# Design review: a minibinder for a Rhodonellum lipocalin-like protein

The target, a lipocalin-like domain-containing protein from Rhodonellum, possibly one domain of it: MDQGQTEVMAGHFLVGNWTNFEYEMDAFTMEKSKNLASNVYGYSFRKDGTLIQRSNSGWCGTPPVVTSDFQGTWRILGEEVIIEAKYWGGISVQTWKVTQLSNKTLRIEILSSEYREE

The starting binder, 94 residues long: QLSKTAQRFLNLIRFALLQFPAAFTEEQARRVLRGMIEKLSAKEIQQVLDKLTKELNRRAKKHPSLEGFSYILYILNQRKEDFERYKKEKGLNQ

The predicted pose of the binder on its target:
Amino acid sequence: MDQGQTEVMAGHFLVGNWTNFEYEMDAFTMEKSKNLASNVYGYSFRKDGTLIQRSNSGWCGTPPVVTSDFQGTWRILGEEVIIEAKYWGGISVQTWKVTQLSNKTLRIEILSSEYREE
Amino acid sequence: QLSKTAQRFLNLIRFALLQFPAAFTEEQARRVLRGMIEKLSAKEIQQVLDKLTKELNRRAKKHPSLEGFSYILYILNQRKEDFERYKKEKGLNQ
Repeated sequence: MDQGQTEVMAGHFLVGNWTNFEYEMDAFTMEKSKNLASNVYGYSFRKDGTLIQRSNSGWCGTPPVVTSDFQGTWRILGEEVIIEAKYWGGISVQTWKVTQLSNKTLRIEILSSEYREE
Repeated sequence: QLSKTAQRFLNLIRFALLQFPAAFTEEQARRVLRGMIEKLSAKEIQQVLDKLTKELNRRAKKHPSLEGFSYILYILNQRKEDFERYKKEKGLNQ
């Protein structure tokens, strides 16, 4: 029976494209997608531990949305995923706790977060 | 300092505002604020919002245009007003 928190499986379940961010309480969710459309936020996780973070291209958050693809890395440590990726303002380093994982949905709490400016 | 739960809320909102601001809709902001009301004390909520406001104001000083940060700050402040009303209605005090 699901306990509301699922131990993170090997990188196989994370590999792929994730988009459609929903924020609720202390977590966010993403949905698995076959590809990432232009100017749509998301993550592409690769088998080799690299990632693409498609996020806001600059500090301005008002429409129209303009995205850029930023390079990063990911690794799994137990139930946690460590994400180090570039963003418009420098480098972000985050630790995610995966609380739900299925073939369509990923639910994450952000346990730690560091934003370094370049 | 902040509890682990308060820190998770801070991390989530910072993540949304700095990297994915267009995905952080009014409805989603309300859901996050509702979560803070349910899980944090009023003092902790104020600490989270103060840290976010200070950080966003500091970043705005470094950037010539404040439009993006002003919009995000406006959304946060609108939701804070809803939160204060909700807290009073539930009788929650520090």

The site lies across the target's strands and adjoining loops. Binder helix 1 runs over Tyr23, Phe28, Ile110 and Tyr115, and the following loop reaches Phe21, Tyr41 and Tyr43. Helix 2 borders the stretch from Glu22 to Asp26, while helix 3 and the loop beyond it face Trp59 and Trp88. Three-letter names refer to the target unless marked as the binder's, and all substitutions are in the binder.

Structures and outcomes alike are computed, not measured, with each effect coming from a comparison of predicted interfaces. Each round starts from the best design so far, called the parent sequence.

## Helix 1 and the loop that follows

Round 1 changes phenylalanine 9 to glutamate and alanine 22 to glutamate. Against the parent sequence, predicted binding is far weaker. In the parent, binder Phe9 rests on target Met25 and Asp26, and the backbone of binder Ala22 hydrogen-bonds to Tyr41. The variant cannot be placed reliably, so its contacts are unknown. An acid beside Asp26 could be repelled, but either substitution may be responsible, and both are dropped.

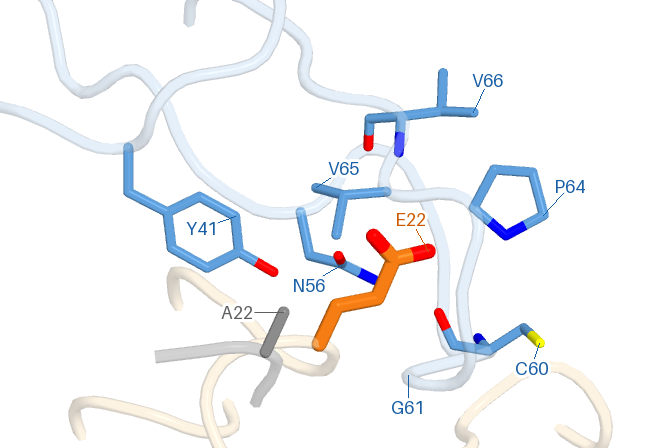
Alanine 22 to glutamate near target Tyr41, Asn56 and Val65, with the variant laid onto the parent's pose, the old side chain gray, the new one orange and target residues blue. Here and below, any dashes link polar atoms that lie close in one sampled model; the text follows the consensus of the predictions, so the two can differ.

Round 2 changes arginine 14 to histidine and glutamate 67 to arginine. We'd expect binding on par with the parent's. Histidine lies against target Tyr115 as arginine does, suggesting that either flat group suits this ring. Position 67 goes from grazing Trp59 and Thr62 to having no lasting contact. The parent stays.

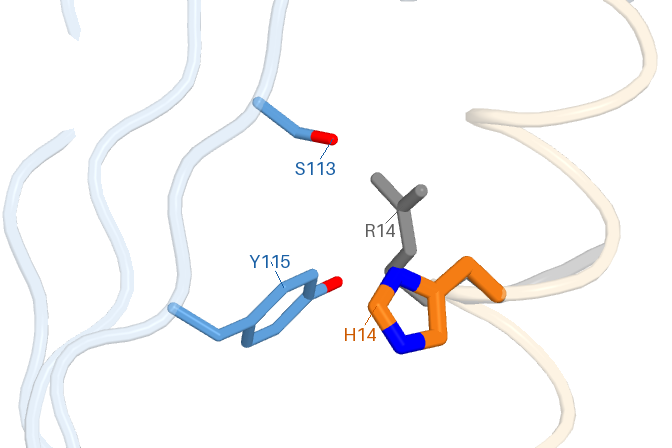
Arginine 14 to histidine, beside target Ser113 and Tyr115.

Round 3 changes phenylalanine 15 to isoleucine and arginine 31 to valine. Predicted affinity is much lower than the parent's. Isoleucine retains target Tyr23, Phe28 and Ile110 but no longer reaches Phe21 or Gln94, while valine gives up helix 2's salt bridge to Glu22. A short, branched residue may fit position 15 poorly, though the two effects cannot be separated. Neither is kept.

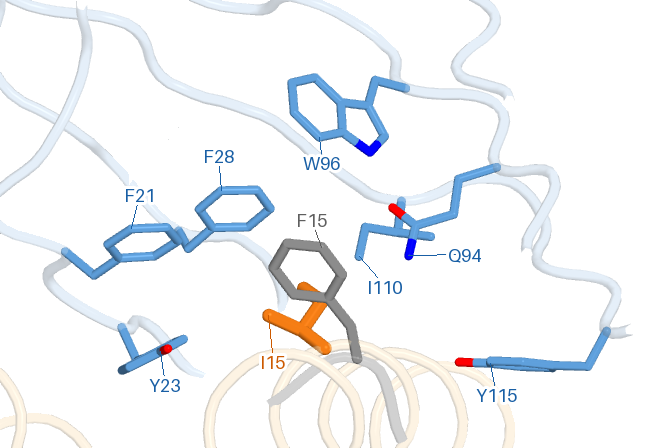
Phenylalanine 15 to isoleucine, among target Phe21, Tyr23, Phe28, Gln94 and Ile110.

Round 4 changes phenylalanine 20 to methionine and arginine 59 to phenylalanine. Versus the parent, the variant is modelled to bind about equally well. Flexible methionine occupies the same pocket of target Phe21, Tyr41, Tyr43 and Ser55, missing only Gln53. On helix 3, position 59 trades a hydrogen bond to Tyr87 for packing against Trp59. The parent is retained.

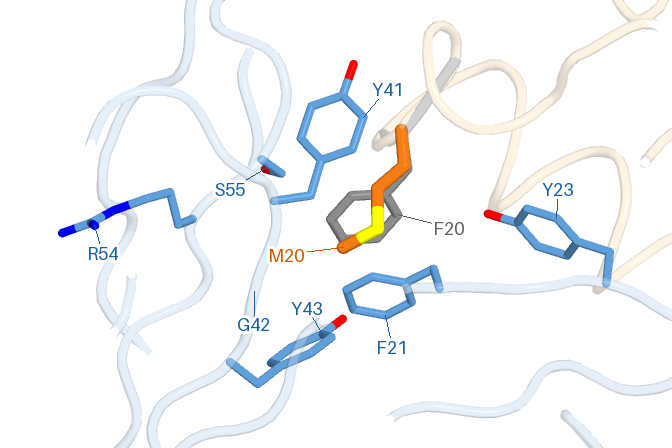
Phenylalanine 20 to methionine, with target Phe21, Tyr41, Tyr43 and Ser55.

Round 5 changes phenylalanine 20 to leucine and leucine 66 to valine. In the prediction, variant and parent are equivalent. Leucine loses target Tyr43 and Gln53 but keeps Phe21, Tyr41 and Ser55, and its backbone hydrogen-bonds to Tyr23. The pocket apparently does not require a ring. Position 66 loses only a glancing contact with Trp59. Neither substitution advances.

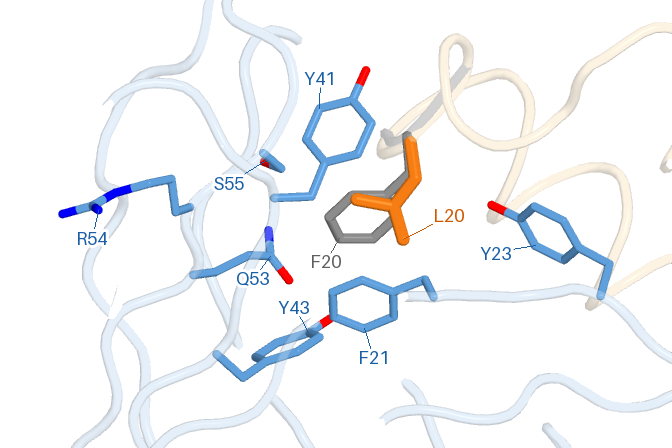
Phenylalanine 20 to leucine, with target Phe21, Tyr23, Tyr41 and Ser55.

Round 6 changes phenylalanine 15 to glutamine and leucine 33 to methionine. We'd expect stronger binding than the parent's. Glutamine gives up target Phe21 and Tyr23, keeps Phe28 and Ile110, and hydrogen-bonds to Gln94, which phenylalanine only leans on. An amide can satisfy this polar neighbor as isoleucine cannot, a plausible source of the gain. Position 33 has no persistent target contact either way, but an indirect contribution remains possible. Both substitutions enter the parent sequence.

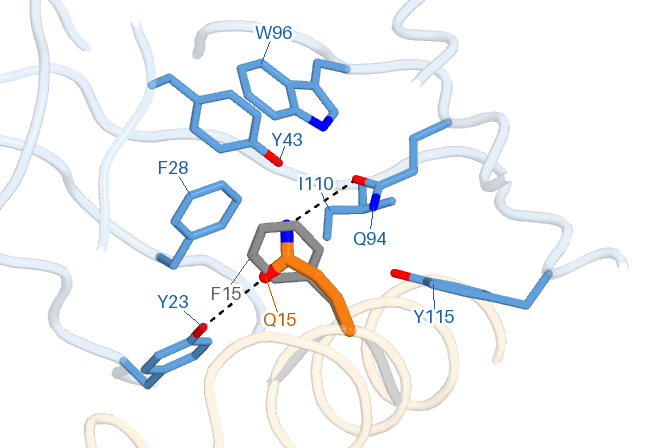
Phenylalanine 15 to glutamine, with target Phe28, Gln94 and Ile110.

## The acidic edge and the aromatic patches

Round 7 changes phenylalanine 9 to arginine and phenylalanine 20 to tyrosine. Computed affinity falls far below the parent's. Arginine stays on target Met25 and forms a salt bridge to Asp26, while neighboring binder Arg8 loses its own. Tyrosine keeps the pocket contacts and adds hydrogen bonds to Tyr43 and Gln53. The new polar bonds may not repay the cost of taking these groups out of water, though neither substitution is tested alone. Both are discarded.

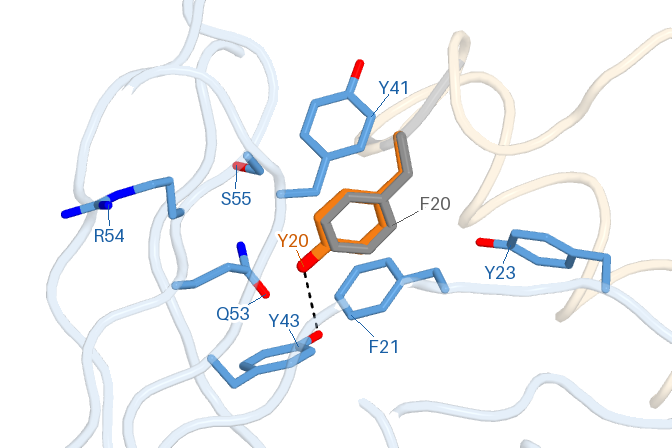
Phenylalanine 20 to tyrosine, with target Phe21, Tyr41, Tyr43 and Gln53.

Round 8 changes leucine 12 to aspartate and arginine 14 to tyrosine. The variant is predicted to bind far worse than the parent, and no dependable pose emerges. In the parent, binder Leu12 nestles among target Tyr23, Asp26, Ala27 and Phe28, while binder Arg14 touches Tyr115 and hydrogen-bonds to Ser113. Burying an acid in a largely nonpolar patch beside Asp26 is the likelier problem, although tyrosine may contribute. The parent stands.

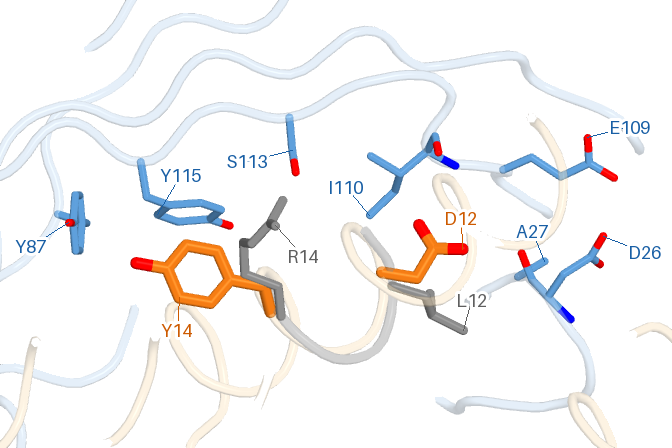
Leucine 12 to aspartate and arginine 14 to tyrosine, with the variant laid onto the parent's pose near target Asp26, Ala27, Ser113 and Tyr115.

## Around target Trp59 and Trp88

Round 9 changes phenylalanine 69 to lysine and arginine 79 to methionine. Modelled binding is stronger than the parent's. Phenylalanine sits against target Trp59 and Trp88, whereas lysine only brushes Thr62. Position 79, in helix 4, holds no target contact before or after. However, binder Leu56, Arg59 and Ala60 now meet Trp59, so removing the ring may let helix 3 settle against it. The credit belongs to the pair, and both are carried forward.

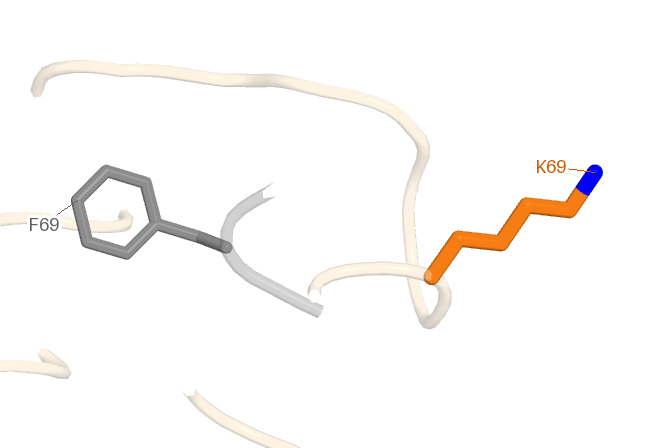
Phenylalanine 69 to lysine, with the old binder laid onto the new pose and no target residue close enough to draw.

Round 10 changes alanine 22 to tyrosine and leucine 56 to glutamate. We'd expect binding to match the parent's. Tyrosine preserves the backbone hydrogen bond to target Tyr41 and extends to Cys60 and Val65. Glutamate remains against Trp59 and adds a hydrogen bond to it. Losses elsewhere, including binder Arg31's salt bridge to Glu22, may offset these additions. The parent is unchanged.

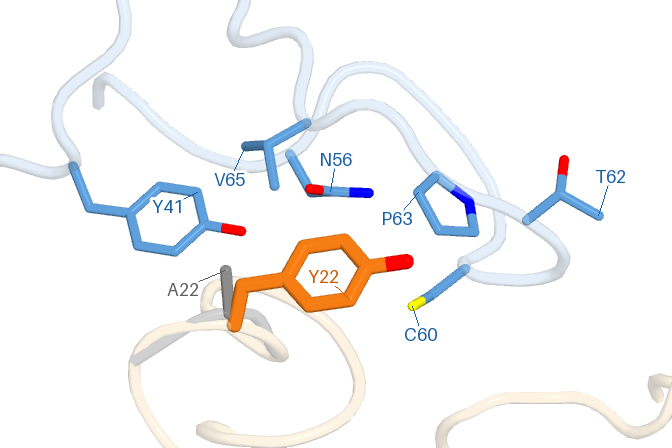
Alanine 22 to tyrosine, with target Tyr41, Cys60 and Val65.

Round 11 changes leucine 18 to valine and arginine 31 to glutamate. Predicted affinity is similar to the parent's. Valine keeps leucine's backbone hydrogen bond to target Trp88 and contact with Tyr115, adding packing against Tyr87 and Trp88. Glutamate forfeits the Glu22 salt bridge, which therefore looks dispensable and points suspicion in round 3 toward isoleucine 15. Neither substitution is adopted.

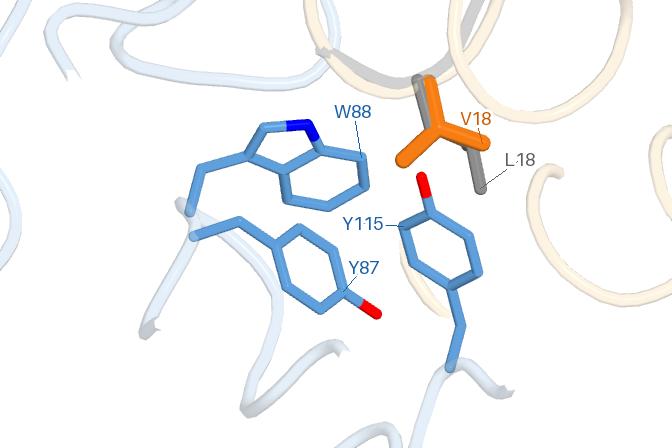
Leucine 18 to valine, with target Tyr87, Trp88 and Tyr115.

## The central pocket and its rim

Round 12 changes phenylalanine 20 to methionine and glutamine 28 to asparagine. The variant is computed to bind about as well as the parent. Methionine reproduces the ring's contacts. The shorter asparagine touches target Tyr23 but loses Glu22 and the hydrogen bond to Tyr23's backbone, which binder Arg31 now supplies. Binder Gln15 switches its hydrogen bond from Gln94 to Tyr23, suggesting some freedom in its partner. The parent remains.

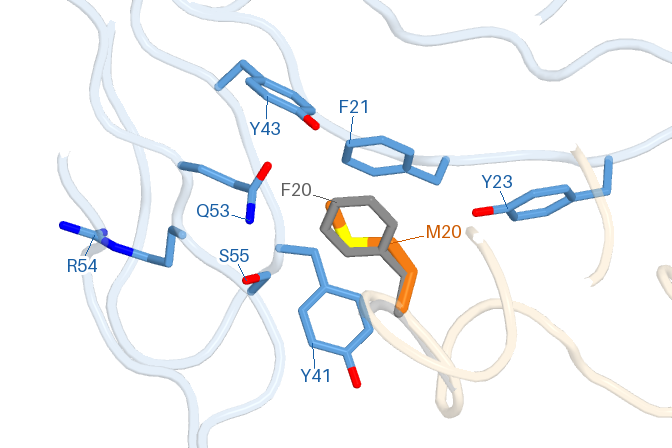
Phenylalanine 20 to methionine, among target Phe21, Tyr23, Tyr41 and Tyr43.

Round 13 changes glutamine 15 to asparagine and phenylalanine 20 to leucine. Against the parent, predicted binding is equivalent. Asparagine loses target Phe28, keeps Ile110, and hydrogen-bonds to Gln94 and Tyr115. Leucine retains only Phe21 and Tyr41. Since both residues shrink without evident cost, polarity at 15 and nonpolar character at 20 may matter more than size. Neither is carried forward.

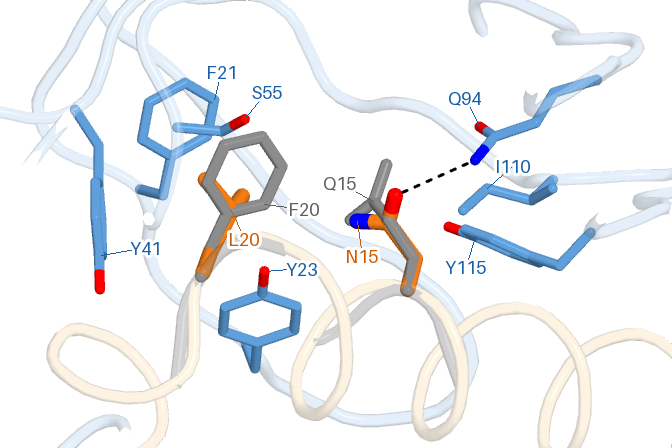
Glutamine 15 to asparagine and phenylalanine 20 to leucine, with target Phe21, Tyr41, Gln94, Ile110 and Tyr115.

Round 14 changes arginine 31 to tyrosine and glycine 35 to isoleucine. We'd expect binding comparable to the parent's. Tyrosine replaces the salt bridge to target Glu22 with packing on Glu24 and a hydrogen bond to Met25's backbone. Isoleucine covers Met25, which glycine scarcely reaches. Binder Gln28, Val32 and Lys39 lose packing, so helix 2 seems merely to redistribute its contacts. The parent is kept.

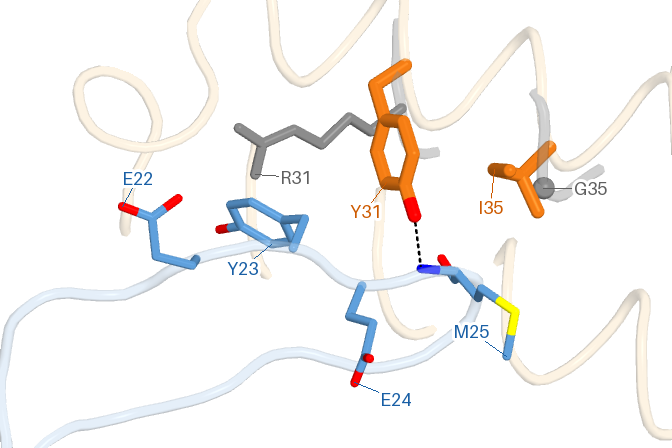
Arginine 31 to tyrosine and glycine 35 to isoleucine, along target Glu22, Glu24 and Met25.

Round 15 changes alanine 22 to isoleucine and lysine 69 to serine. Modelled affinity is close to the parent's. Isoleucine holds the backbone hydrogen bond to target Tyr41 and adds Gly61, Thr62, Pro63 and Val65, without apparent benefit. Serine loses lysine's faint contact with Thr62, suggesting that round 9's gain does not depend on lysine itself. Both substitutions are set aside.

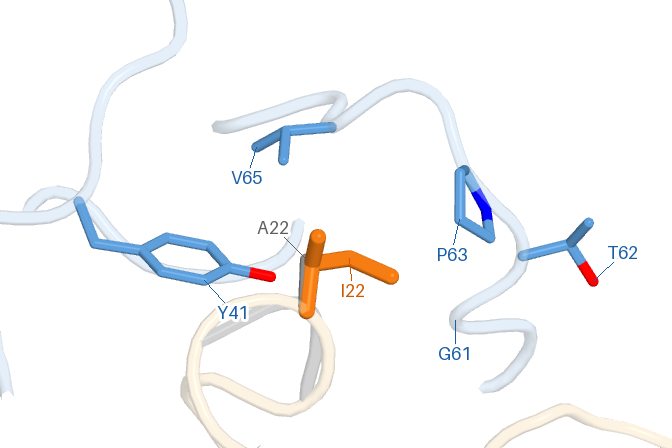
Alanine 22 to isoleucine, with target Tyr41, Gly61, Thr62, Pro63 and Val65.

Round 16 changes glycine 35 to phenylalanine and lysine 69 to glutamate. Versus the parent, the variant is predicted to bind equally well. The new ring covers target Glu24 and Met25, while helix 2 loses contacts with Glu22 and Tyr23. Glutamate skims Thr62 just as lysine does, so charge at 69 appears unimportant. The parent stays.

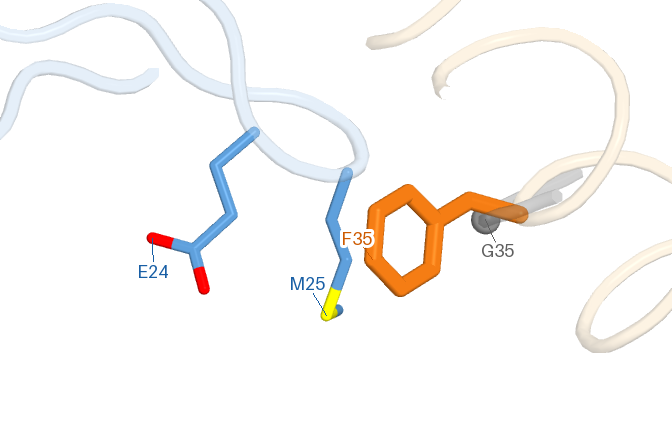
Glycine 35 to phenylalanine, beside target Glu24 and Met25.

## The interface as a whole

The best design comes from round 9 and combines phenylalanine 15 to glutamine, leucine 33 to methionine, phenylalanine 69 to lysine and arginine 79 to methionine. It is predicted to bind far better than the start, with a confidently modelled interface.

Its sequence: QLSKTAQRFLNLIRQALLQFPAAFTEEQARRVMRGMIEKLSAKEIQQVLDKLTKELNRRAKKHPSLEGKSYILYILNQMKEDFERYKKEKGLNQ

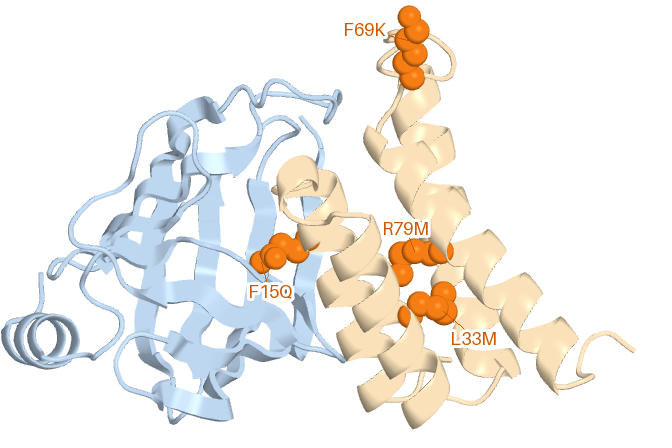
The final complex, with the target pale blue, the binder pale orange and side chains that differ from the start as orange spheres.

The predictions favor an interface carried by helix 1 and its following loop, with nonpolar residues at binder positions 9 and 12 and an amide at 15 near target Gln94. Position 20 suits phenylalanine, methionine or leucine. Binder Arg8, Asn11 and Gln19 supply salt bridges or hydrogen bonds, though none is varied. On the other flank, the favored arrangement puts helix 3 against target Trp59, with its basic residues near Glu117 and a polar residue in place of the ring at binder position 69.

Extra bulk at binder positions 22 and 35 brings no predicted gain, and the salt bridge from 31 appears optional. The predictions argue against charge at 9, aspartate at 12, isoleucine at 15 and tyrosine at 20, with the caveat that each appears only alongside a second substitution.